Nanobody variants against a Providencia metal-binding protein

The surface that this nanobody covered on its target, a metal-binding protein from Providencia, was made mostly of loops. On one side lay a cysteine-rich segment running into a helix, with a tyrosine and another cysteine nearby. On the other lay a long loop that offered methionine, isoleucine and proline side chains along with exposed backbone. All structures and outcomes reported here came from a structural model, so they are plausible predictions that no experiment has checked.

Target sequence: MKKFMLGGMLLLSFSALSQVESVELYKDVNCGCCQLWGDAIQKAGYNVVVNEVDYNELNQLNDELKVPYDLRSCHIAKYKGKVIVGHVPVSNLASIDSLPDDAIGISVPGMPIGSLGMEQPSGATQPYSVVTFKTNGERY

Starting nanobody sequence: QLQLVESGGGLVQAGGSLRLSCTASGSAFAMGWFRQGPGKEREFVAYIIWSGGSTWYADSVKGRFTISRDNAKNTLYLQMNSLKSEDTAVYYCAALRFGQPMFDVWGKGTRVTVSS

Structure prediction before any mutation:
């Protein structure tokens, strides 16, 4: 008594899903410079998801994400598991995968005049730094 | 609502000095001076970041004008030295509020006339 085993060919069709990493922007509804930053990032080709929060909620998010007080700004974004604080240039987003594994994120502290989203018609600018930070507020 | 009140404008001889003041009714991220000369567009003169004191000057005034502030009095100053006829303008105090991309609060202006 021989059992007829039907050899079924299992076809596994994997659709190659491209994983689109979003920039999740957290800003106050009235933050104009935050919106301009988000618009510039979107114009550069990023998928920006805006989450409107009030400033108390933004303070709580800064605390939760362990952003040092001296590195804080008017908005926060999350991108590829890293924290993006403030008016960070597009080039730093483009090189986010080059951050050390222990880096929490990068920051442009405050609202430097002339930074992305803070451009002035006069060309006025102030010097600023892009700061990479890690656990306990340590900096590179 | 943040309000800005300028004072200290007047008539001054070329080569002279004048000090402008601007009292603010509240806080700002940065404050600055703009000016509008006869038949000209308003132009940026100088700004100061309120908490840190960083400054910027337009090339036309660099070395002659000094911006400063008194945090306790919420008062902005513009010391103008070596004045030229080209400095004749209405000078406006302006403030950049936190979260705003541009200077968005304006005083009514104070007139400075530099005579030859």
């Amino acid at each position: 008594m021989k059992k007829f085993m039907l050899g079924g060919m299992l076809l596994l069709s994997f659709s190659a899903l491209s994983q689109v990493e979003s920039v999740e922007l957290y800003k106050d509804v009235n933050c104009g410079c935050c919106q301009l930053w988000g618009d510039a990032i979107q114009k550069a080709g990023y998928n920006v998801v805006v989450n409107e929060v009030d400033y108390n909620e933004l303070n709580q998010l800064n605390d939760e994400l362990k952003v040092p007080y001296d590195l804080r700004s008017c908005h926060i974004a999350k991108y590829k598991g890293k924290v993006i604080v403030g008016h960070v240039p597009v080039s730093n987003l483009a090189s986010i995968d080059s951050l050390p594994d222990d880096a929490i994120g990068i920051s442009v502290p405050g609202m430097p005049i002339g930074s992305l989203g803070m451009e002035q018609p006069s060309g006025a600018t102030q010097p600023y730094s892009v700061v990479t930070f890690k656990t306990n507020g340590e900096r590179y | 609502q943040l309000q800005l009140v300028e004072s200290g404008g007047g008539l001054v001889q070329a080569g002279g000095s004048l000090r402008l003041s601007c009292t603010a009714s509240g806080s700002a991220f940065a404050m600055g001076w703009f000016r509008q000369g006869p038949g000209k567009e308003r132009e940026f003169v100088a700004y100061i970041i309120w908490s840190g004191g960083s400054t910027w000057y337009a090339d036309s005034v660099k070395g002659r004008f000094t911006i400063s502030r008194d945090n306790a009095k919420n008062t902005l100053y513009l010391q103008m030295n070596s004045l030229k006829s080209e400095d004749t303008a209405v000078y406006y105090c302006a403030a950049l509020r936190f979260g705003q991309p541009m200077f968005d609060v304006w005083g009514k202006g104070t007139r400075v006339t530099v005579s030859s």

Residues are numbered sequentially along each chain rather than by an antibody scheme, and every substitution was in the binder.

At the start, the binder's third hypervariable loop, CDR3, spanned both sides of the site. Its Gly99 formed backbone-to-backbone hydrogen bonds with target Gly32 and Cys33, and its Gln100 bonded to the backbone of target Asn30. Binder Leu96, Phe98, Pro101, Met102 and Phe103 added nonpolar contacts around them. Outside CDR3, binder Phe29, Phe44, Tyr47, Ile49 and Trp56 lay along the target's long loop, between Met111 and Gln126. This design served as the first lead.

Trial 1 changed Trp56 to Tyr and Pro101 to Lys, and the variant ranked far worse than the start. Trp56 had rested on target Ala124. Pro101 had fitted against target Gly32, Cys33 and Leu36, with its backbone hydrogen-bonded to target Gln120. The variant could not be placed reliably on the target, so its contacts were unknown. A long, charged lysine seems a poor match for the proline's nonpolar niche, although the two substitutions were not tested apart.

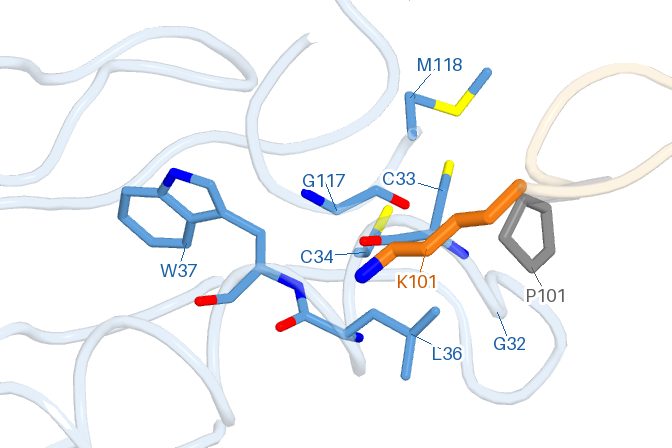
Pro101 to Lys, overlaid on the earlier pose, with the old side chain in gray, the new one in orange and target residues including Gly32, Cys33 and Leu36 in blue. Here and below, any dashes link polar atoms that lie close in one sampled model; only those that persist from model to model count as bonds in the text.

In trial 2, Tyr47 to His and Pro101 to Leu sent computed binding sharply down. Tyr47 had touched target Ile113 and hydrogen-bonded to the backbone of target Thr125, and no dependable arrangement emerged for the variant. Leucine kept position 101 nonpolar, which suggests that the shape of the proline ring mattered, but the histidine could also have been responsible.

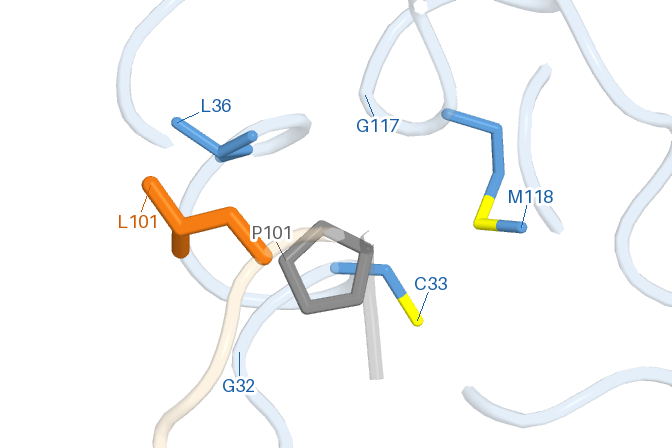
Pro101 to Leu beside target Gly32, Cys33, Leu36, Gly117 and Met118.

Trial 3 changed Ile49 to Val alone, and the result was predicted to bind better. Isoleucine had pressed against target Ile113 and Gln126, whereas valine, one carbon smaller, only grazed them. Lighter contact does not itself explain a gain, though the smaller branched side chain may have given the target loop room to settle against neighbouring binder residues. This variant became the current lead.

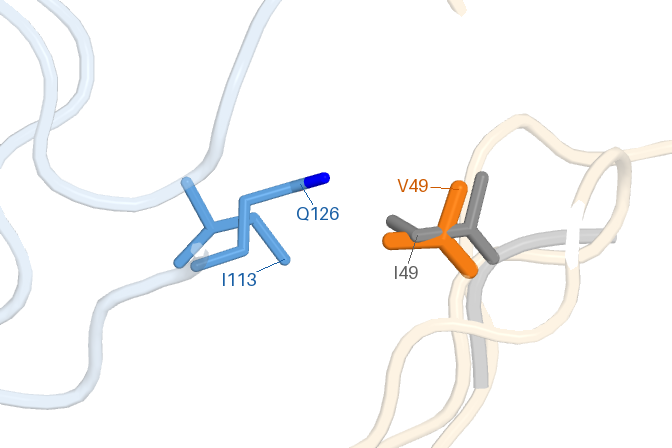
Ile49 to Val beside target Ile113 and Gln126.

Trial 4 paired Leu96 to Met with Phe98 to Gly, and predicted affinity fell steeply. In the starting design, Leu96 had lain against target Ile113 and Met118, and Phe98 against target Cys74 and Met111. The variant had no trustworthy placement. Glycine removes the aromatic ring and loosens the backbone, both plausible costs, but its effect could not be separated from that of the methionine.

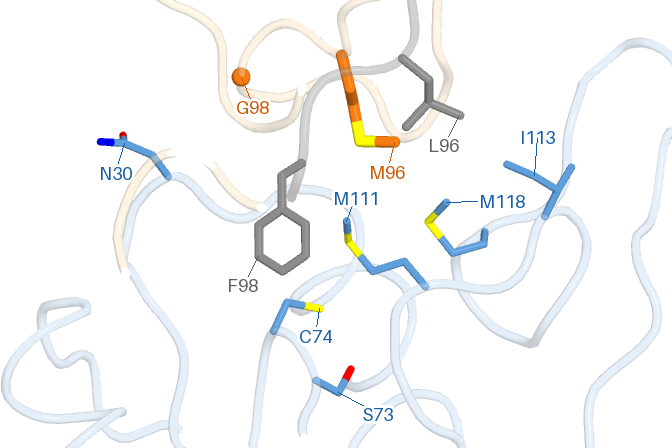
Leu96 to Met and Phe98 to Gly near target Cys74, Met111, Ile113 and Met118.

Trial 5 combined Tyr47 to Met with Met102 to Phe and ranked better than the current lead. In that lead, Tyr47 had contacted target Ile113 and Ala124 and bonded to the backbone of target Thr125 and Gln126. Met47 kept only the contact with Ile113. Phe102 retained the old methionine's contact with target Pro121 and also reached target Leu36, bridging the long loop and the helix.

Elsewhere, binder Phe44 lost contact with target Ala124, and binder Leu96 with target Ile113. The broad nonpolar face of the new ring may have outweighed these losses, but neither substitution was tried alone. Both were carried forward with Val49.

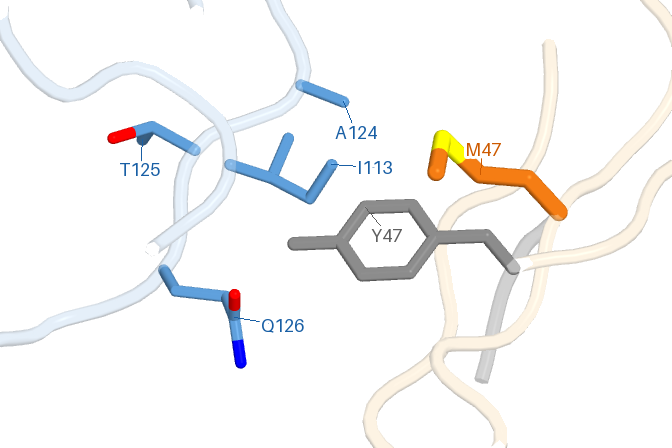
Tyr47 to Met beside target Ile113, Ala124, Thr125 and Gln126.

Gln100 to Glu and Phe103 to Thr, made together in trial 6, were predicted to be strongly deleterious. The hydrogen bond from Gln100 to the backbone of target Asn30 disappeared, and Glu100 merely brushed target Cys33, Met111 and Met118. A glutamine side chain can donate a hydrogen bond to a backbone carbonyl and a charged glutamate cannot, which may account for part of the loss. Phe103 had made only glancing contact with target Gln120, and Thr103 made none that persisted. Binder Phe29 also came away from target Ile113.

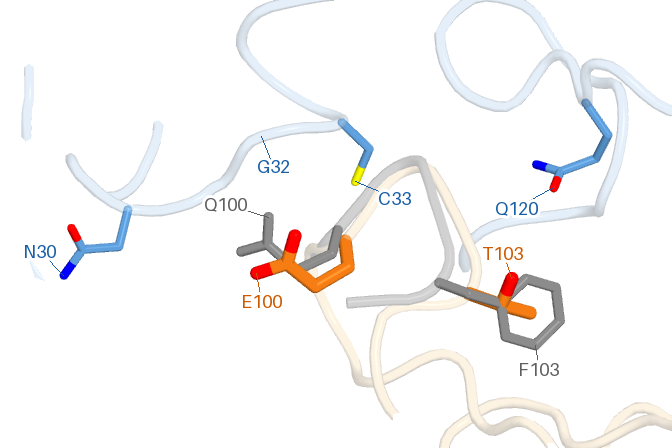
Gln100 to Glu and Phe103 to Thr with target Asn30, Gly32, Cys33 and Gln120.

Trial 7 applied Trp56 to Tyr and Pro101 to Lys to the current lead, and the variant was predicted to bind much worse. In this background Trp56 had covered target Ile113, Ala124, Thr125 and Gln126 and bonded to the backbone of Thr125, while Pro101 had held its place on the helix. As in trial 1, no reliable complex resulted, so the substitutions adopted in between had not made this pair tolerable.

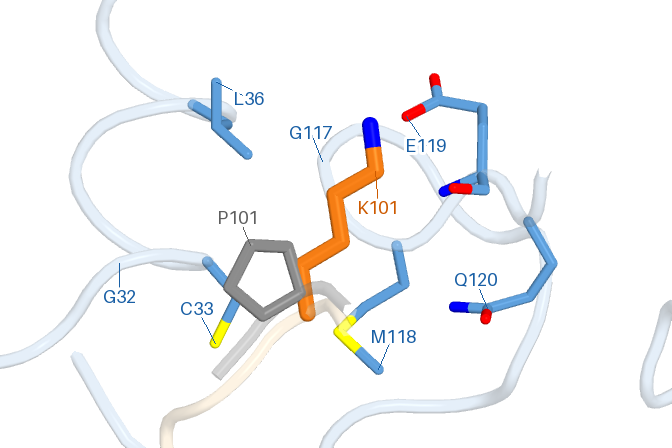
Pro101 to Lys among target Gly32, Cys33, Leu36 and Gly117 through Gln120.

With Met47 to Val and Gln100 to Ser in trial 8, computed binding went far down. The nanobody sat differently on the target, with Val47 meeting target Met111 where Met47 had met target Ile113. Ser100 only skimmed target Gly32 and Cys33, and the bond to target Asn30 was gone. Serine may be too short to make that bond, but the overall shift made it hard to attribute the loss to either position.

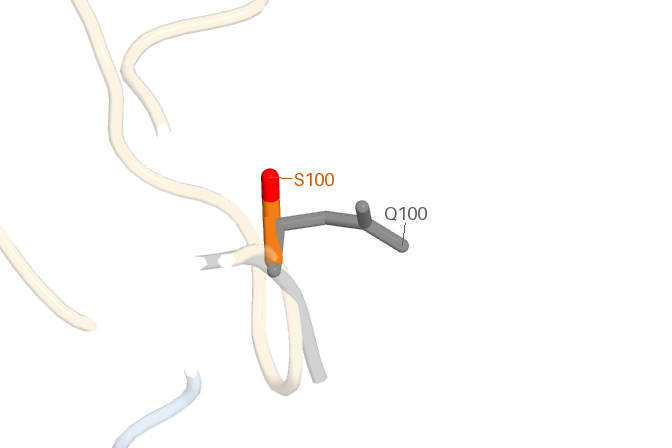
Gln100 to Ser, with the old binder overlaid on the new pose and no target residue near enough to be drawn.

Trial 9 changed Leu96 to Ile and Phe98 to Tyr, and it ranked far below the current lead. Leu96 had rested on target Met118, and Phe98 had lightly touched target Met111. The variant's position was too uncertain to yield contacts. Isoleucine moves a branch next to the backbone and tyrosine adds a hydroxyl, so at least one of these sites appeared sensitive to small changes of shape or polarity.

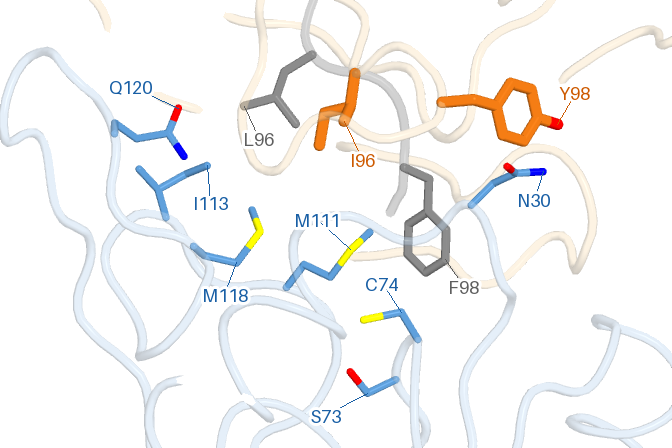
Leu96 to Ile and Phe98 to Tyr near target Cys74, Met111, Ile113 and Met118.

In trial 10, Met47 to Tyr accompanied Pro101 to Lys, and predicted affinity fell a long way. Met47 had contacted target Ile113, and Pro101 the target helix, but the variant found no clear seat. Tyrosine at position 47 had been compatible with a defined interface in earlier leads, which made the lysine the likelier cause.

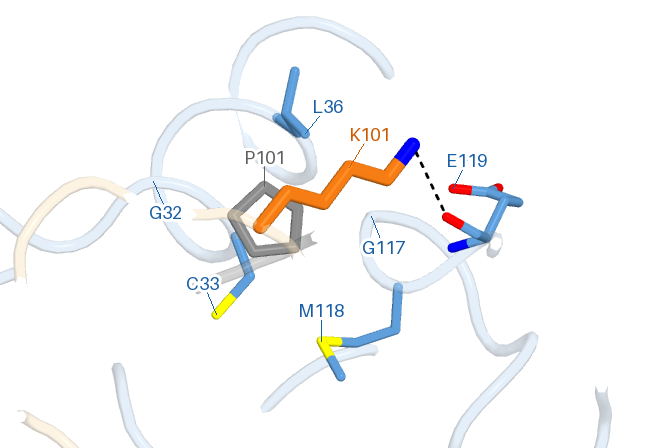
Pro101 to Lys beside target Gly32, Cys33, Leu36 and Gly117 through Glu119.

Trial 11 brought together Phe98 to Met and Pro101 to Lys, a pair predicted to be highly deleterious. It replaced the ring near target Met111 and the ring against the target helix with flexible chains, and no credible binding geometry remained. Lys101 had now fared badly alongside three different substitutions, which pointed to the lysine without isolating it.

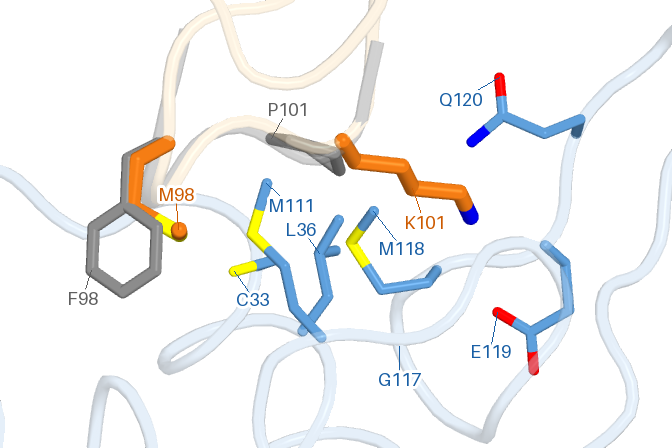
Pro101 to Lys and Phe98 to Met near target Cys33, Leu36, Met111 and Met118.

Trial 12 changed Phe29 to Trp and Met47 to Gln, and computed binding went up. Phe29 had lain on target Met111 and Ile113. Trp29 lay on target Gly110 and Met111 and added a hydrogen bond to the backbone of Met111. Tryptophan offers both a wide aromatic face and a ring NH, a combination suited to a nonpolar loop with exposed backbone.

Gln47 gave up the methionine's firmer contact with target Ile113 and only brushed that residue and target Ser122 and Ala124. Binder Phe98 meanwhile gained contact with target Tyr55. The new hydrogen bond is an appealing explanation, but the gain belonged to the pair, and both substitutions entered the current lead.

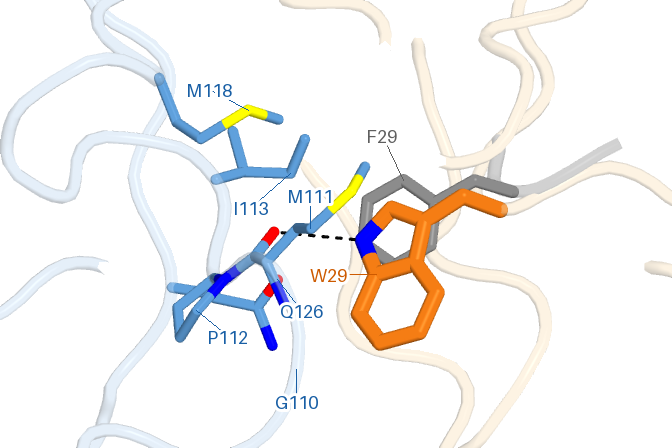
Phe29 to Trp beside target Gly110, Met111, Pro112 and Ile113.

After Ala30 to Phe and Gly99 to Tyr in trial 13, the design was predicted to bind far worse. Binder Ala30 had scarcely reached target Ile113, whereas Gly99 had bonded directly to the backbone of target Gly32 and Cys33. The variant could not be positioned with any certainty. So close an approach between backbones probably leaves little room for a side chain, though the added bulk at position 30 may also have interfered.

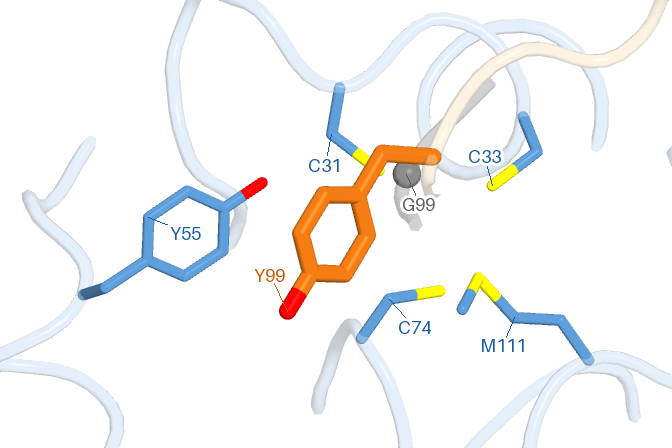
Gly99 to Tyr among target Cys31, Cys33, Tyr55, Cys74 and Met111.

Trial 14, with Trp29 to Val and Phe102 to His, ranked much worse. Val29 still touched target Met111 but lost the backbone hydrogen bond and the contact with target Gly110. His102 bonded to the backbone of target Glu119 instead of lying across target Leu36 and Pro121, and binder Gln47 settled onto target Ala124. The new contacts evidently did not compensate, perhaps because both substituted positions had lost nonpolar surface.

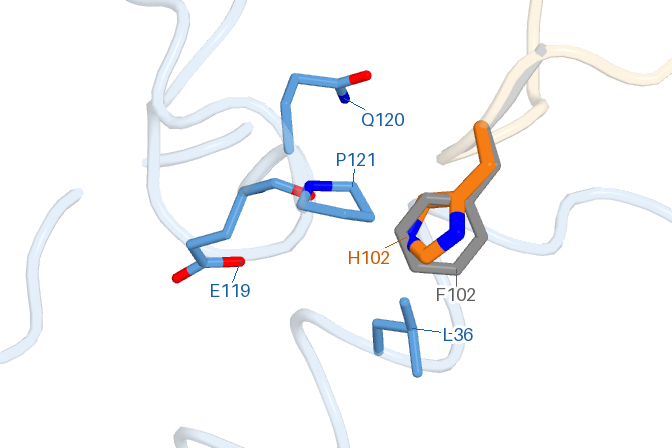
Phe102 to His beside target Leu36, Glu119, Gln120 and Pro121.

Trial 15 changed Trp56 to Arg and Gly99 to Ile, and predicted affinity fell sharply. Trp56 had covered target Gly123, Ala124 and Thr125 in the current lead, and the variant gave no interpretable interface. As with tyrosine in trial 13, a bulky residue at position 99 could have blocked the backbone bonds to target Gly32 and Cys33. Exchanging the flat tryptophan for a flexible, charged arginine may have added to the cost.

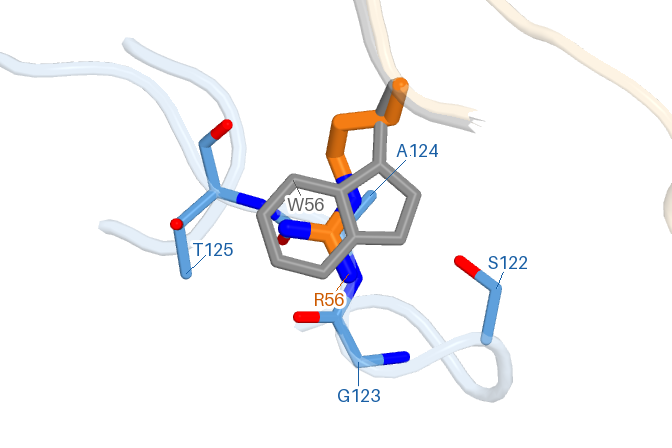
Trp56 to Arg, overlaid on the earlier pose, beside target Ser122, Gly123, Ala124 and Thr125.

Pro101 to Tyr, the only substitution in trial 16, was predicted to be severely deleterious. Tyr101 kept contact with target Cys33 and Leu36 and the backbone bond to target Gln120, but no longer met target Gly32. Its neighbours also suffered: binder Gln100 lost its bond to target Asn30, and binder Phe102 left target Leu36. A change at position 101 was therefore enough to cause a large loss. The compact, rigid proline probably both fitted the helix and held the adjacent residues in place, a reading consistent with the lysine and leucine variants.

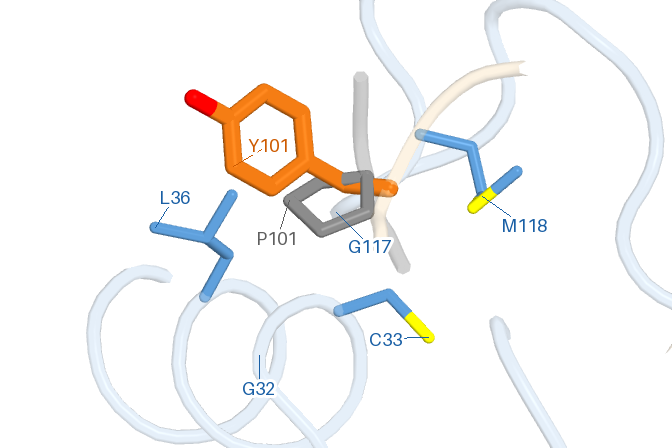
Pro101 to Tyr beside target Gly32, Cys33, Leu36, Gly117 and Met118.

In trial 17, Leu96 to Asp alone drove computed binding far down. Leu96 had sat against target Met118, and with aspartate the nanobody had no well-defined position. The likely reason is that a short, charged side chain cannot replace leucine's nonpolar contact and is costly to bury beside a methionine. The earlier methionine and isoleucine variants hinted that shape mattered here too, but both had also altered position 98.

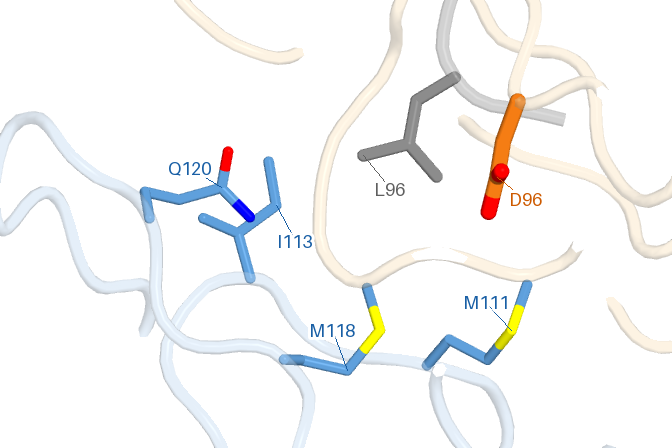
Leu96 to Asp near target Met111, Ile113, Met118 and Gln120.

The best design overall was the lead from trial 12, which differed from the start by Phe29 to Trp, Tyr47 to Gln, Ile49 to Val and Met102 to Phe. It ranked far better than the starting nanobody, and its interface was modelled with confidence.

Final nanobody sequence: QLQLVESGGGLVQAGGSLRLSCTASGSAWAMGWFRQGPGKEREFVAQIVWSGGSTWYADSVKGRFTISRDNAKNTLYLQMNSLKSEDTAVYYCAALRFGQPFFDVWGKGTRVTVSS

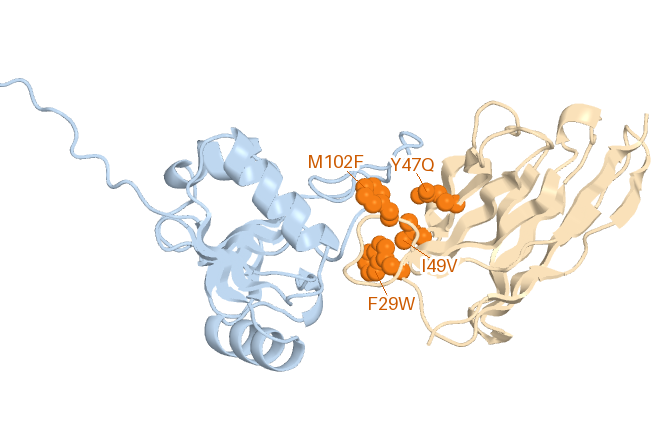
The whole final complex, with the target in pale blue, the binder in pale orange and the side chains that differ from the start as orange spheres.

For this target, the predictions favored nonpolar contact combined with hydrogen bonds to the target's backbone. At the centre were binder Gly99, close against target Gly32 and Cys33, binder Gln100, long enough to bond to target Asn30, and binder Pro101, seated on the helix. Around them the preferred design had leucine at 96 on target Met118, phenylalanine at 98 among target Tyr55, Cys74 and Met111, and phenylalanine at 102 across target Leu36 and Pro121. Along the long loop it had tryptophan at 29 on target Gly110 and Met111, phenylalanine at 44 on target Ser122, and tryptophan at 56 over target Gly123 through Thr125. Valine was preferred to isoleucine at 49, and position 47 held tyrosine, methionine and glutamine in successive leads, so it seemed the most open to variation.

The predictions most directly disfavored a large ring in place of binder Pro101 and a negative charge in place of binder Leu96, since each was tested alone. Paired substitutions argued, less firmly, against lysine or leucine at 101, bulk at 99, a short or acidic residue at 100, and giving up the aromatic side chains that the best design carried at 29, 56, 98 and 102.